# Tuning a helical minibinder against an NTF2 family protein

The starting design was a 64-residue helical minibinder, modelled with its second and third helices against a nuclear transport factor 2 (NTF2) family protein from Polaromonas sp. All structures and binding outcomes described here are computational predictions, not measurements.

Target sequence: MTPNMTPHALWTRYAGIWSADPATRASELQACLHEDCSYSDVNGQLVGQAALSAYMGGFQGAMSGAQFHILSAAEHHGRSLSVWELRGTGNAVLQSGKSFAALSPDGRLQHITGFFDSAIEAAR

Starting binder: SLEEIKKEAEEVVEKLIKELGKPESAFPWLYQAYLNIVKTGRSSPKSAEEFKEIIREMEEEANQ

Structure prediction before any mutation:
Amino acid sequence: MTPNMTPHALWTRYAGIWSADPATRASELQACLHEDCSYSDVNGQLVGQAALSAYMGGFQGAMSGAQFHILSAAEHHGRSLSVWELRGTGNAVLQSGKSFAALSPDGRLQHITGFFDSAIEAAR
Amino acid sequence: SLEEIKKEAEEVVEKLIKELGKPESAFPWLYQAYLNIVKTGRSSPKSAEEFKEIIREMEEEANQ
Repeated sequence: MTPNMTPHALWTRYAGIWSADPATRASELQACLHEDCSYSDVNGQLVGQAALSAYMGGFQGAMSGAQFHILSAAEHHGRSLSVWELRGTGNAVLQSGKSFAALSPDGRLQHITGFFDSAIEAAR
Repeated sequence: SLEEIKKEAEEVVEKLIKELGKPESAFPWLYQAYLNIVKTGRSSPKSAEEFKEIIREMEEEANQ
């Protein structure tokens, strides 16, 4: 199950878990993330796939129908960055941000940090 | 001020969550969506009803 995916494809698959059927969430997490993973954003820090799965469930309950879209991605030296938008059912941008990850040796996301643009000082 | 906006965000989002019957786990996501509205230069929502109205306006603009 080692991904042979471009950075954009990997982040897009991972982003899809946030709005996917809960029944498929565990298998998709295993496909996208190393089992020794962590996740953090402005709301908190989590360790392990089970904790992240629960957090995704809270998102789905809060933001019914909203989906993350990956606008761009890059990688170098075992690290990857994605730029994303959270879009509502009518495609309004409800949030935007950047997520950074360390990649595991087999190319899965491992230690993910998300930065919401609303929580970052804007350069204007 | 930013502190006034954050305080109002907490109040508006808490009320919206109760109106929609959502669990407390919804708070962080709706709170950040509130802050995003302000960051994009729109008026800060003063009520749960205004919050929903602004989201609807954003959806209309996205579909033009």

On binder helix 2, W29 sat among the target's W18, Y55, F59, A62, M63 and F116. Farther along, Q32, N36 and K39 met the target stretches V93 to Q95 and F116 to S118. From helix 3, E59 and N63 hydrogen-bonded to the backbone of a target loop around G90. Each mutant was built on the working design, the best one up to that point, and compared with it.

## The target's L94 strand and its surroundings

N36->D was expected to reduce affinity sharply. The binder's asparagine had hydrogen-bonded to the backbone of target V93 and L94 and rested against L94 and Q95, whereas the mutant could not be placed reliably. Aspartate has much the same shape but cannot donate a hydrogen bond, and its charge may have been costly so close to the strand.

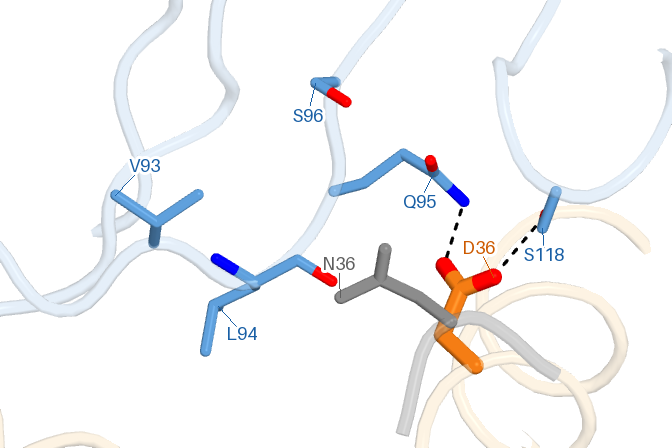
Binder N36->D beside target V93, L94 and Q95, with the old side chain gray, the new one orange and target residues blue. Throughout, dashed lines are the polar contacts of just the one model drawn; the description keeps to bonds found in a majority of the models.

M58->L, on helix 3, was predicted to bind worse. Methionine had only grazed target A92 and V93, and leucine grazed A92 alone. Hydrogen bonds from binder N36 to target V93 and from binder E59 to target A92 also disappeared, so the branched side chain may have disturbed its neighbours.

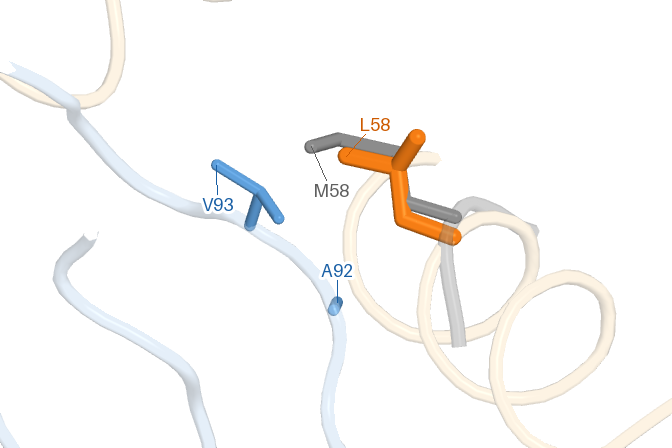
Binder M58->L near target A92 and V93.

The combination of K22->S, L30->M and A62->R was far inferior by the score and gave no dependable pose. In the working design, K22 had bonded to the backbone of target G61, L30 had leaned on target M63, and the binder's A62 had touched target N91. Any of the three substitutions could have been responsible.

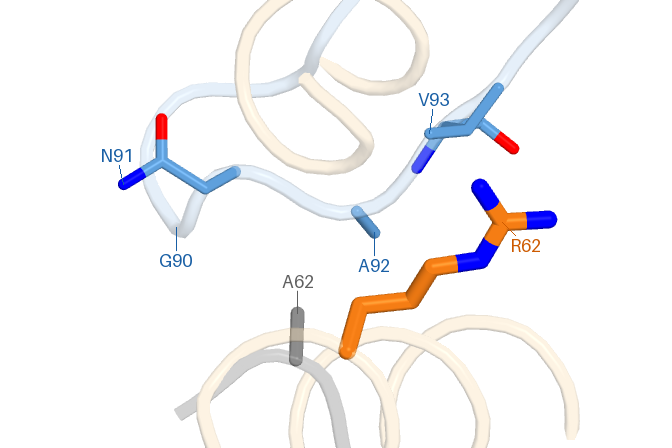
Binder A62->R near target G90, N91 and A92, with the mutant laid onto the earlier design's pose.

With I55->Y, the design was expected to be a weaker binder. Tyrosine settled against target L94, which isoleucine had scarcely reached, but binder N36 lost its bond to target V93 and binder E59 lost those to N91 and A92. The added packing apparently did not repay the lost backbone bonds.

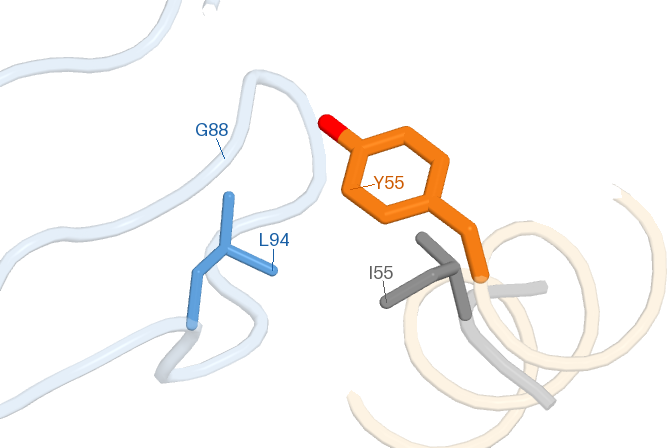
Binder I55->Y near target G88 and L94.

## The middle of helix 2

A33->L was expected to enhance affinity. Alanine had only brushed target L94 and Q95, while leucine lay against M63 and L94, plausibly filling a hydrophobic gap. Binder E59 also gained a bond to the backbone of target T89. The gain came even though binder Q32 lost its bond to target S118, and N36 lost its bond to V93 and its packing against L94. L33 joined the working design.

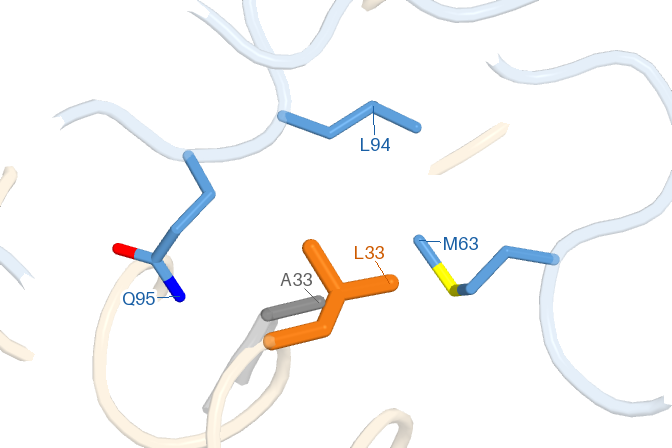
Binder A33->L among target M63, L94 and Q95.

N36->F was predicted to bind much worse. Asparagine had still bonded to the backbone of target L94 and touched Q95 and S118, and with phenylalanine no trustworthy complex emerged. This version of the binder may have depended on that bond, though the contacts could not establish why it failed.

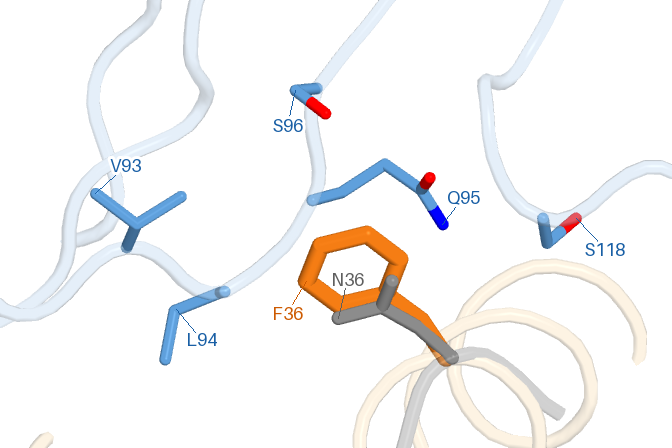
Binder N36->F beside target L94, Q95 and S118.

A mutant carrying K22->N, W29->Y and N36->I was expected to be a far weaker binder, and its placement was uncertain. It altered the residues bonded to target G61 and L94 and put a smaller, more polar ring into the target's aromatic pocket. Their separate effects could not be untangled.

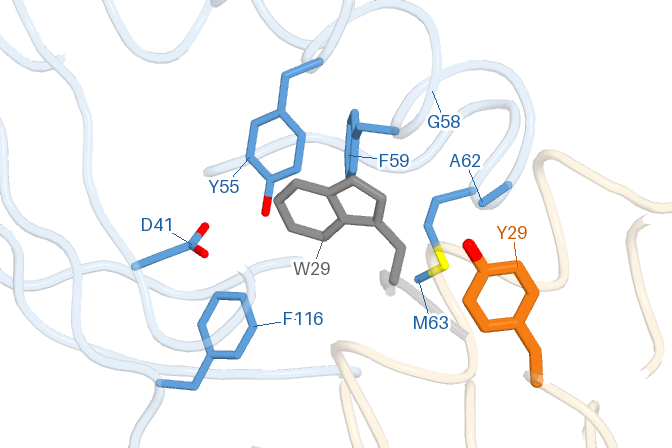
Binder W29->Y near target Y55, F59, M63 and F116, with the mutant laid onto the earlier design's pose.

L33->W proved far inferior by the score. Tryptophan touched target M63 and L94 just as leucine had, but binder E59 lost its packing against target G88 and G90 and its bond to T89. The indole was probably too large for the gap and shifted helix 3 against the loop.

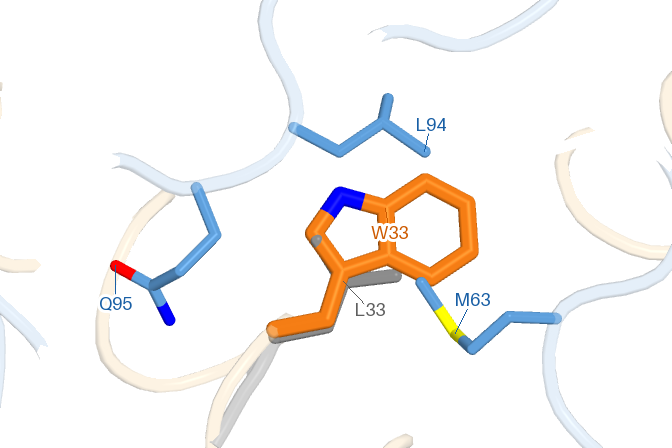
Binder L33->W beside target M63, L94 and Q95.

## The ends of helices 2 and 3

N63->W, near the binder's C-terminus, was expected to reduce affinity greatly. Tryptophan still lay against target G90 but lacked asparagine's bond to its backbone. Binder E59 gained packing against target T89, yet lost its bonds to T89 and G90 and its contact with G88. This exposed loop backbone seemed to suit a small polar partner better than a bulky ring.

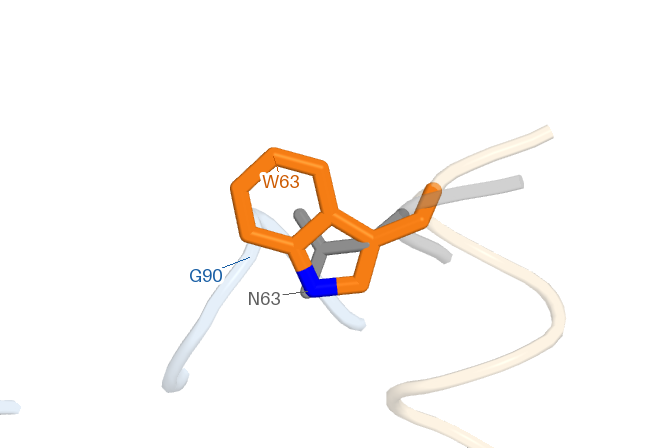
Binder N63->W next to target G90.

At the start of helix 2, A26->L was predicted to bind worse. Leucine extended alanine's contact with target A62 to G61, and the binder's own A62 picked up target N91, but binder K22 lost its bond to G61. The larger side chain may have crowded a close approach between helices.

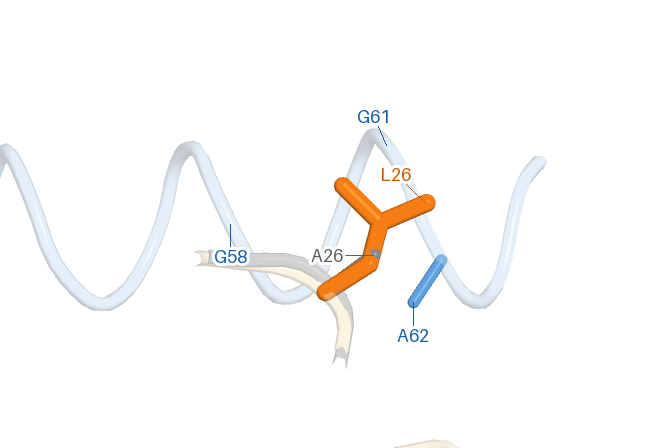
Binder A26->L facing target G61 and A62.

Together, K15->E, K22->L and L30->Y were expected to make a stronger binder. Position 15 had no lasting target contact before or after, and L22 gave up lysine's bond to target G61. Where L30 had by now only skimmed target A62 and M63, tyrosine packed against both and bonded to the A62 backbone.

Binder Q32 also gained bonds to target S118, while binder W29, L33 and K39 lost contact with target A62, M63 and S118, respectively. Tyrosine's mix of ring and hydroxyl offered a plausible explanation, but it was never tested alone. All three substitutions were carried forward.

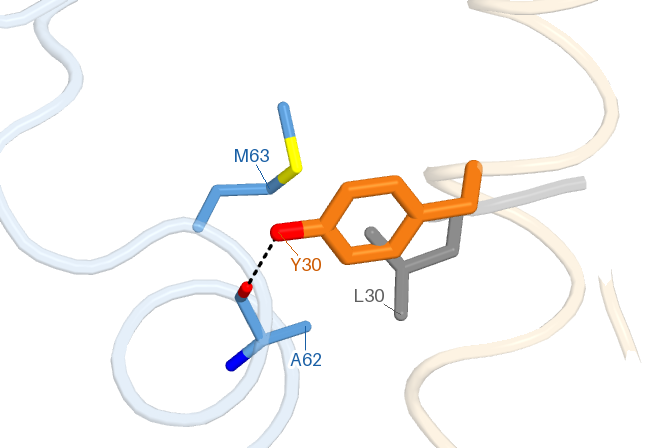
Binder L30->Y beside target A62 and M63.

The binder substitution A62->M was inferior by the score. Methionine touched target N91 in addition to A92, but binder N63 lost its bond to target G90 and Q32 lost its backbone bond to S118. Extra bulk beside this loop again appeared to cost hydrogen bonds.

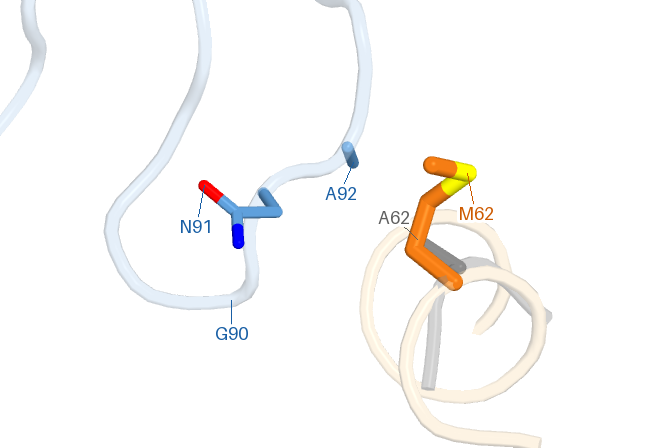
Binder A62->M near target G90, N91 and A92.

## The strand edge, the G90 loop and the aromatic pocket

N36->H left predicted affinity about the same. Histidine bonded to the backbone of target V93 instead of L94 and spread its packing across V93, L94 and Q95. Elsewhere, binder L2 reached target I120 and W29 regained target A62, while binder M58 lost L94. These exchanges seemed to cancel out.

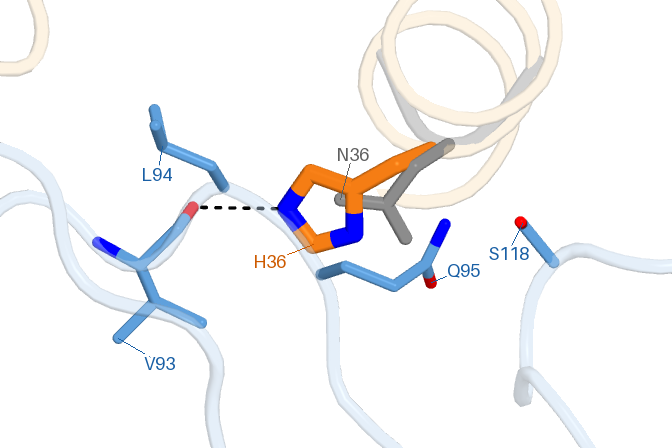
Binder N36->H beside target V93, L94 and Q95.

E59->Y was expected to weaken binding severely. The binder's glutamate had hydrogen-bonded along the target backbone from T89 to A92. Tyrosine packed against G88, T89, A92 and L94 but kept none of those bonds, and binder N63 also let go of target G90. A carboxylate can accept bonds from several backbone NH groups at once, which likely made it hard to replace.

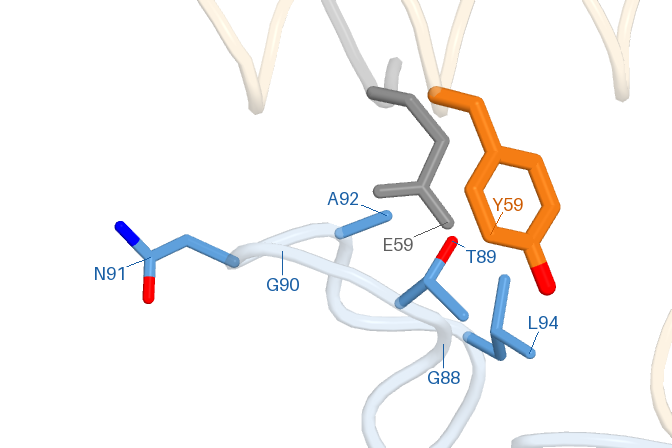
Binder E59->Y at the target loop from G88 to A92, with L94 nearby.

W29->V was predicted to bind far worse. Valine retained target F59 and M63 but no longer reached W18, Y55 or F116, and binder N63 lost its bond to target G90. Being hydrophobic was evidently not enough, as the small side chain presumably left much of the pocket empty.

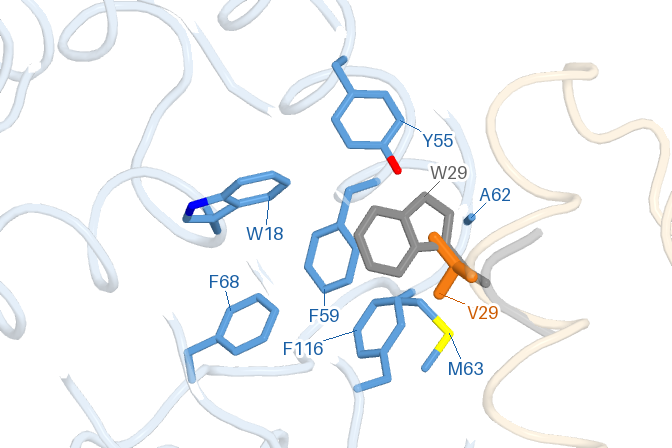
Binder W29->V among target W18, Y55, F59, M63 and F116.

## Helix 2 along target Q95 and S118

L35->Y was neither superior nor inferior by the score. Leucine had hardly met target S118, whereas tyrosine lay along S118, A119 and I120. Binder L2 and K6 also reached I120, and E14 formed a salt bridge with target R124. However, binder Q32 lost its bonds to target Q95 and S118, which may have offset the wider footprint.

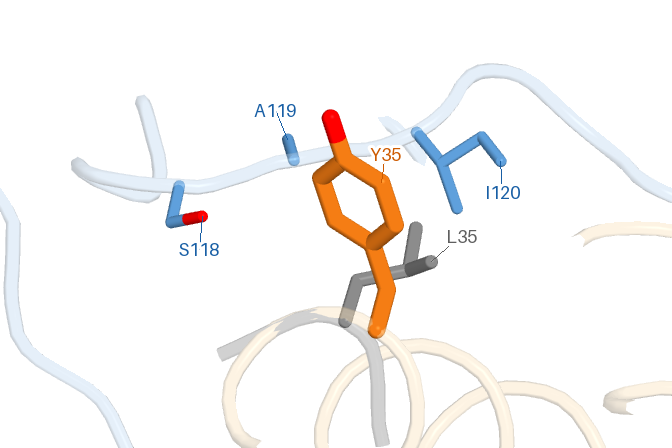
Binder L35->Y near target S118, A119 and I120.

Combining W29->Y, Q32->H and L33->E was expected to give a much weaker binder, with no convincing pose. The mutant shrank the pocket residue, replaced the glutamine that touched target V42 and F116 and bonded to Q95 and S118, and put a charge where leucine had met target L94. Each was a plausible liability, but none was isolated.

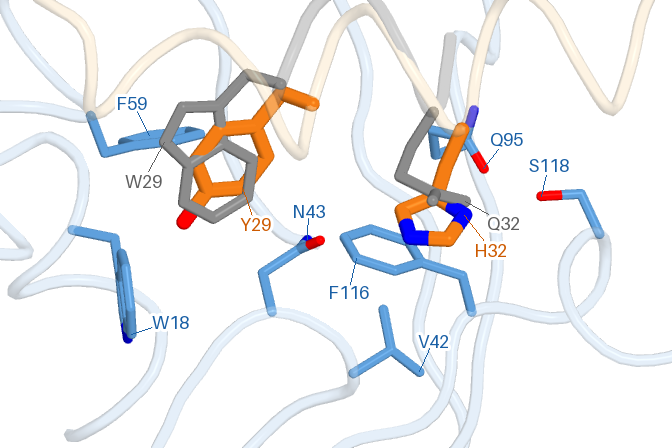
Binder W29->Y and Q32->H near target W18, V42, F59, Q95, F116 and S118.

N36->F, made on the current working design, was predicted to bind better. Phenylalanine gave up the bond to target L94 but lay across V93, L94, Q95 and S118. Binder W29 regained target A62, while binder M58 lost L94. F36 was kept.

The same substitution had fared very badly before E15, L22 and Y30 arrived. Perhaps those changes steadied the binder enough for broad packing to replace a backbone bond, although the contacts did not prove it.

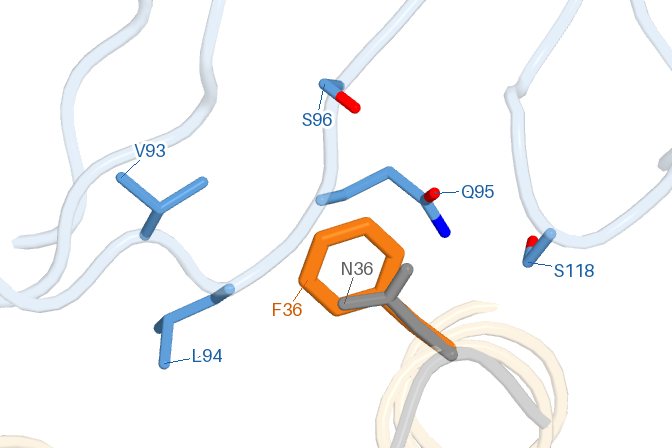
Binder N36->F beside target V93, L94, Q95 and S118.

F36->Y was expected to bind about equally well, and the working design kept phenylalanine. Tyrosine covered the same target residues, V93, L94, Q95 and S118, and its hydroxyl added no bond. The ring itself seemed to be what counted.

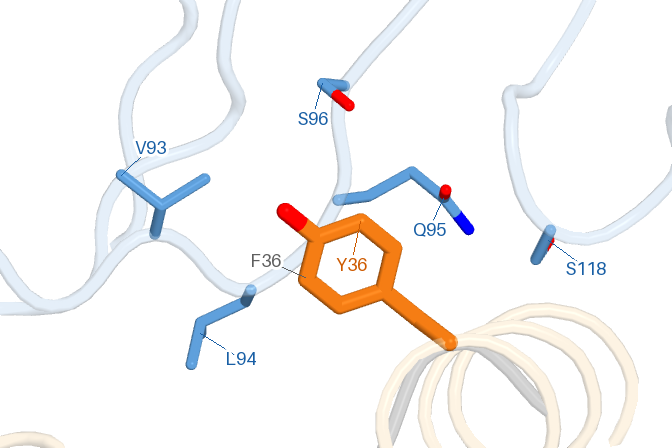
Binder F36->Y beside target V93, L94, Q95 and S118.

## What this target wants from a binder

The best design overall carried K15->E, K22->L, L30->Y, A33->L and N36->F. It had a confidently modelled interface and was predicted to bind far better than the start.

Final binder: SLEEIKKEAEEVVEELIKELGLPESAFPWYYQLYLFIVKTGRSSPKSAEEFKEIIREMEEEANQ

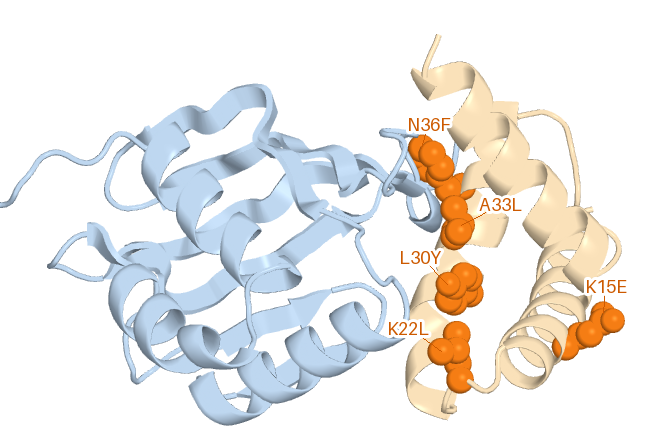
The whole final complex, with the target pale blue, the binder pale orange and side chains that differ from the start as orange spheres.

The predictions favored two anchors: a large aromatic, W29, in the pocket lined by target W18, Y55, F59, M63 and F116, and a carboxylate, E59, against the backbone of target T89 to A92. Between them, they favored a medium-sized hydrophobic residue at binder position 33, next to target L94, where alanine seemed too small and tryptophan too large. Phenylalanine or tyrosine at binder position 36 suited the surface from target V93 to Q95, but that advantage was seen only with E15, L22 and Y30 present.

Around this core, the models favored keeping binder positions 26 and 62 small and retaining I55, M58 and N63. Binder Q32 and K39 supplied polar contacts near target D117 and S118, though neither was tested alone. The predictions argued against shrinking W29, placing aspartate at position 36, and adding bulk that gained packing at the expense of backbone bonds to the target's G90 loop.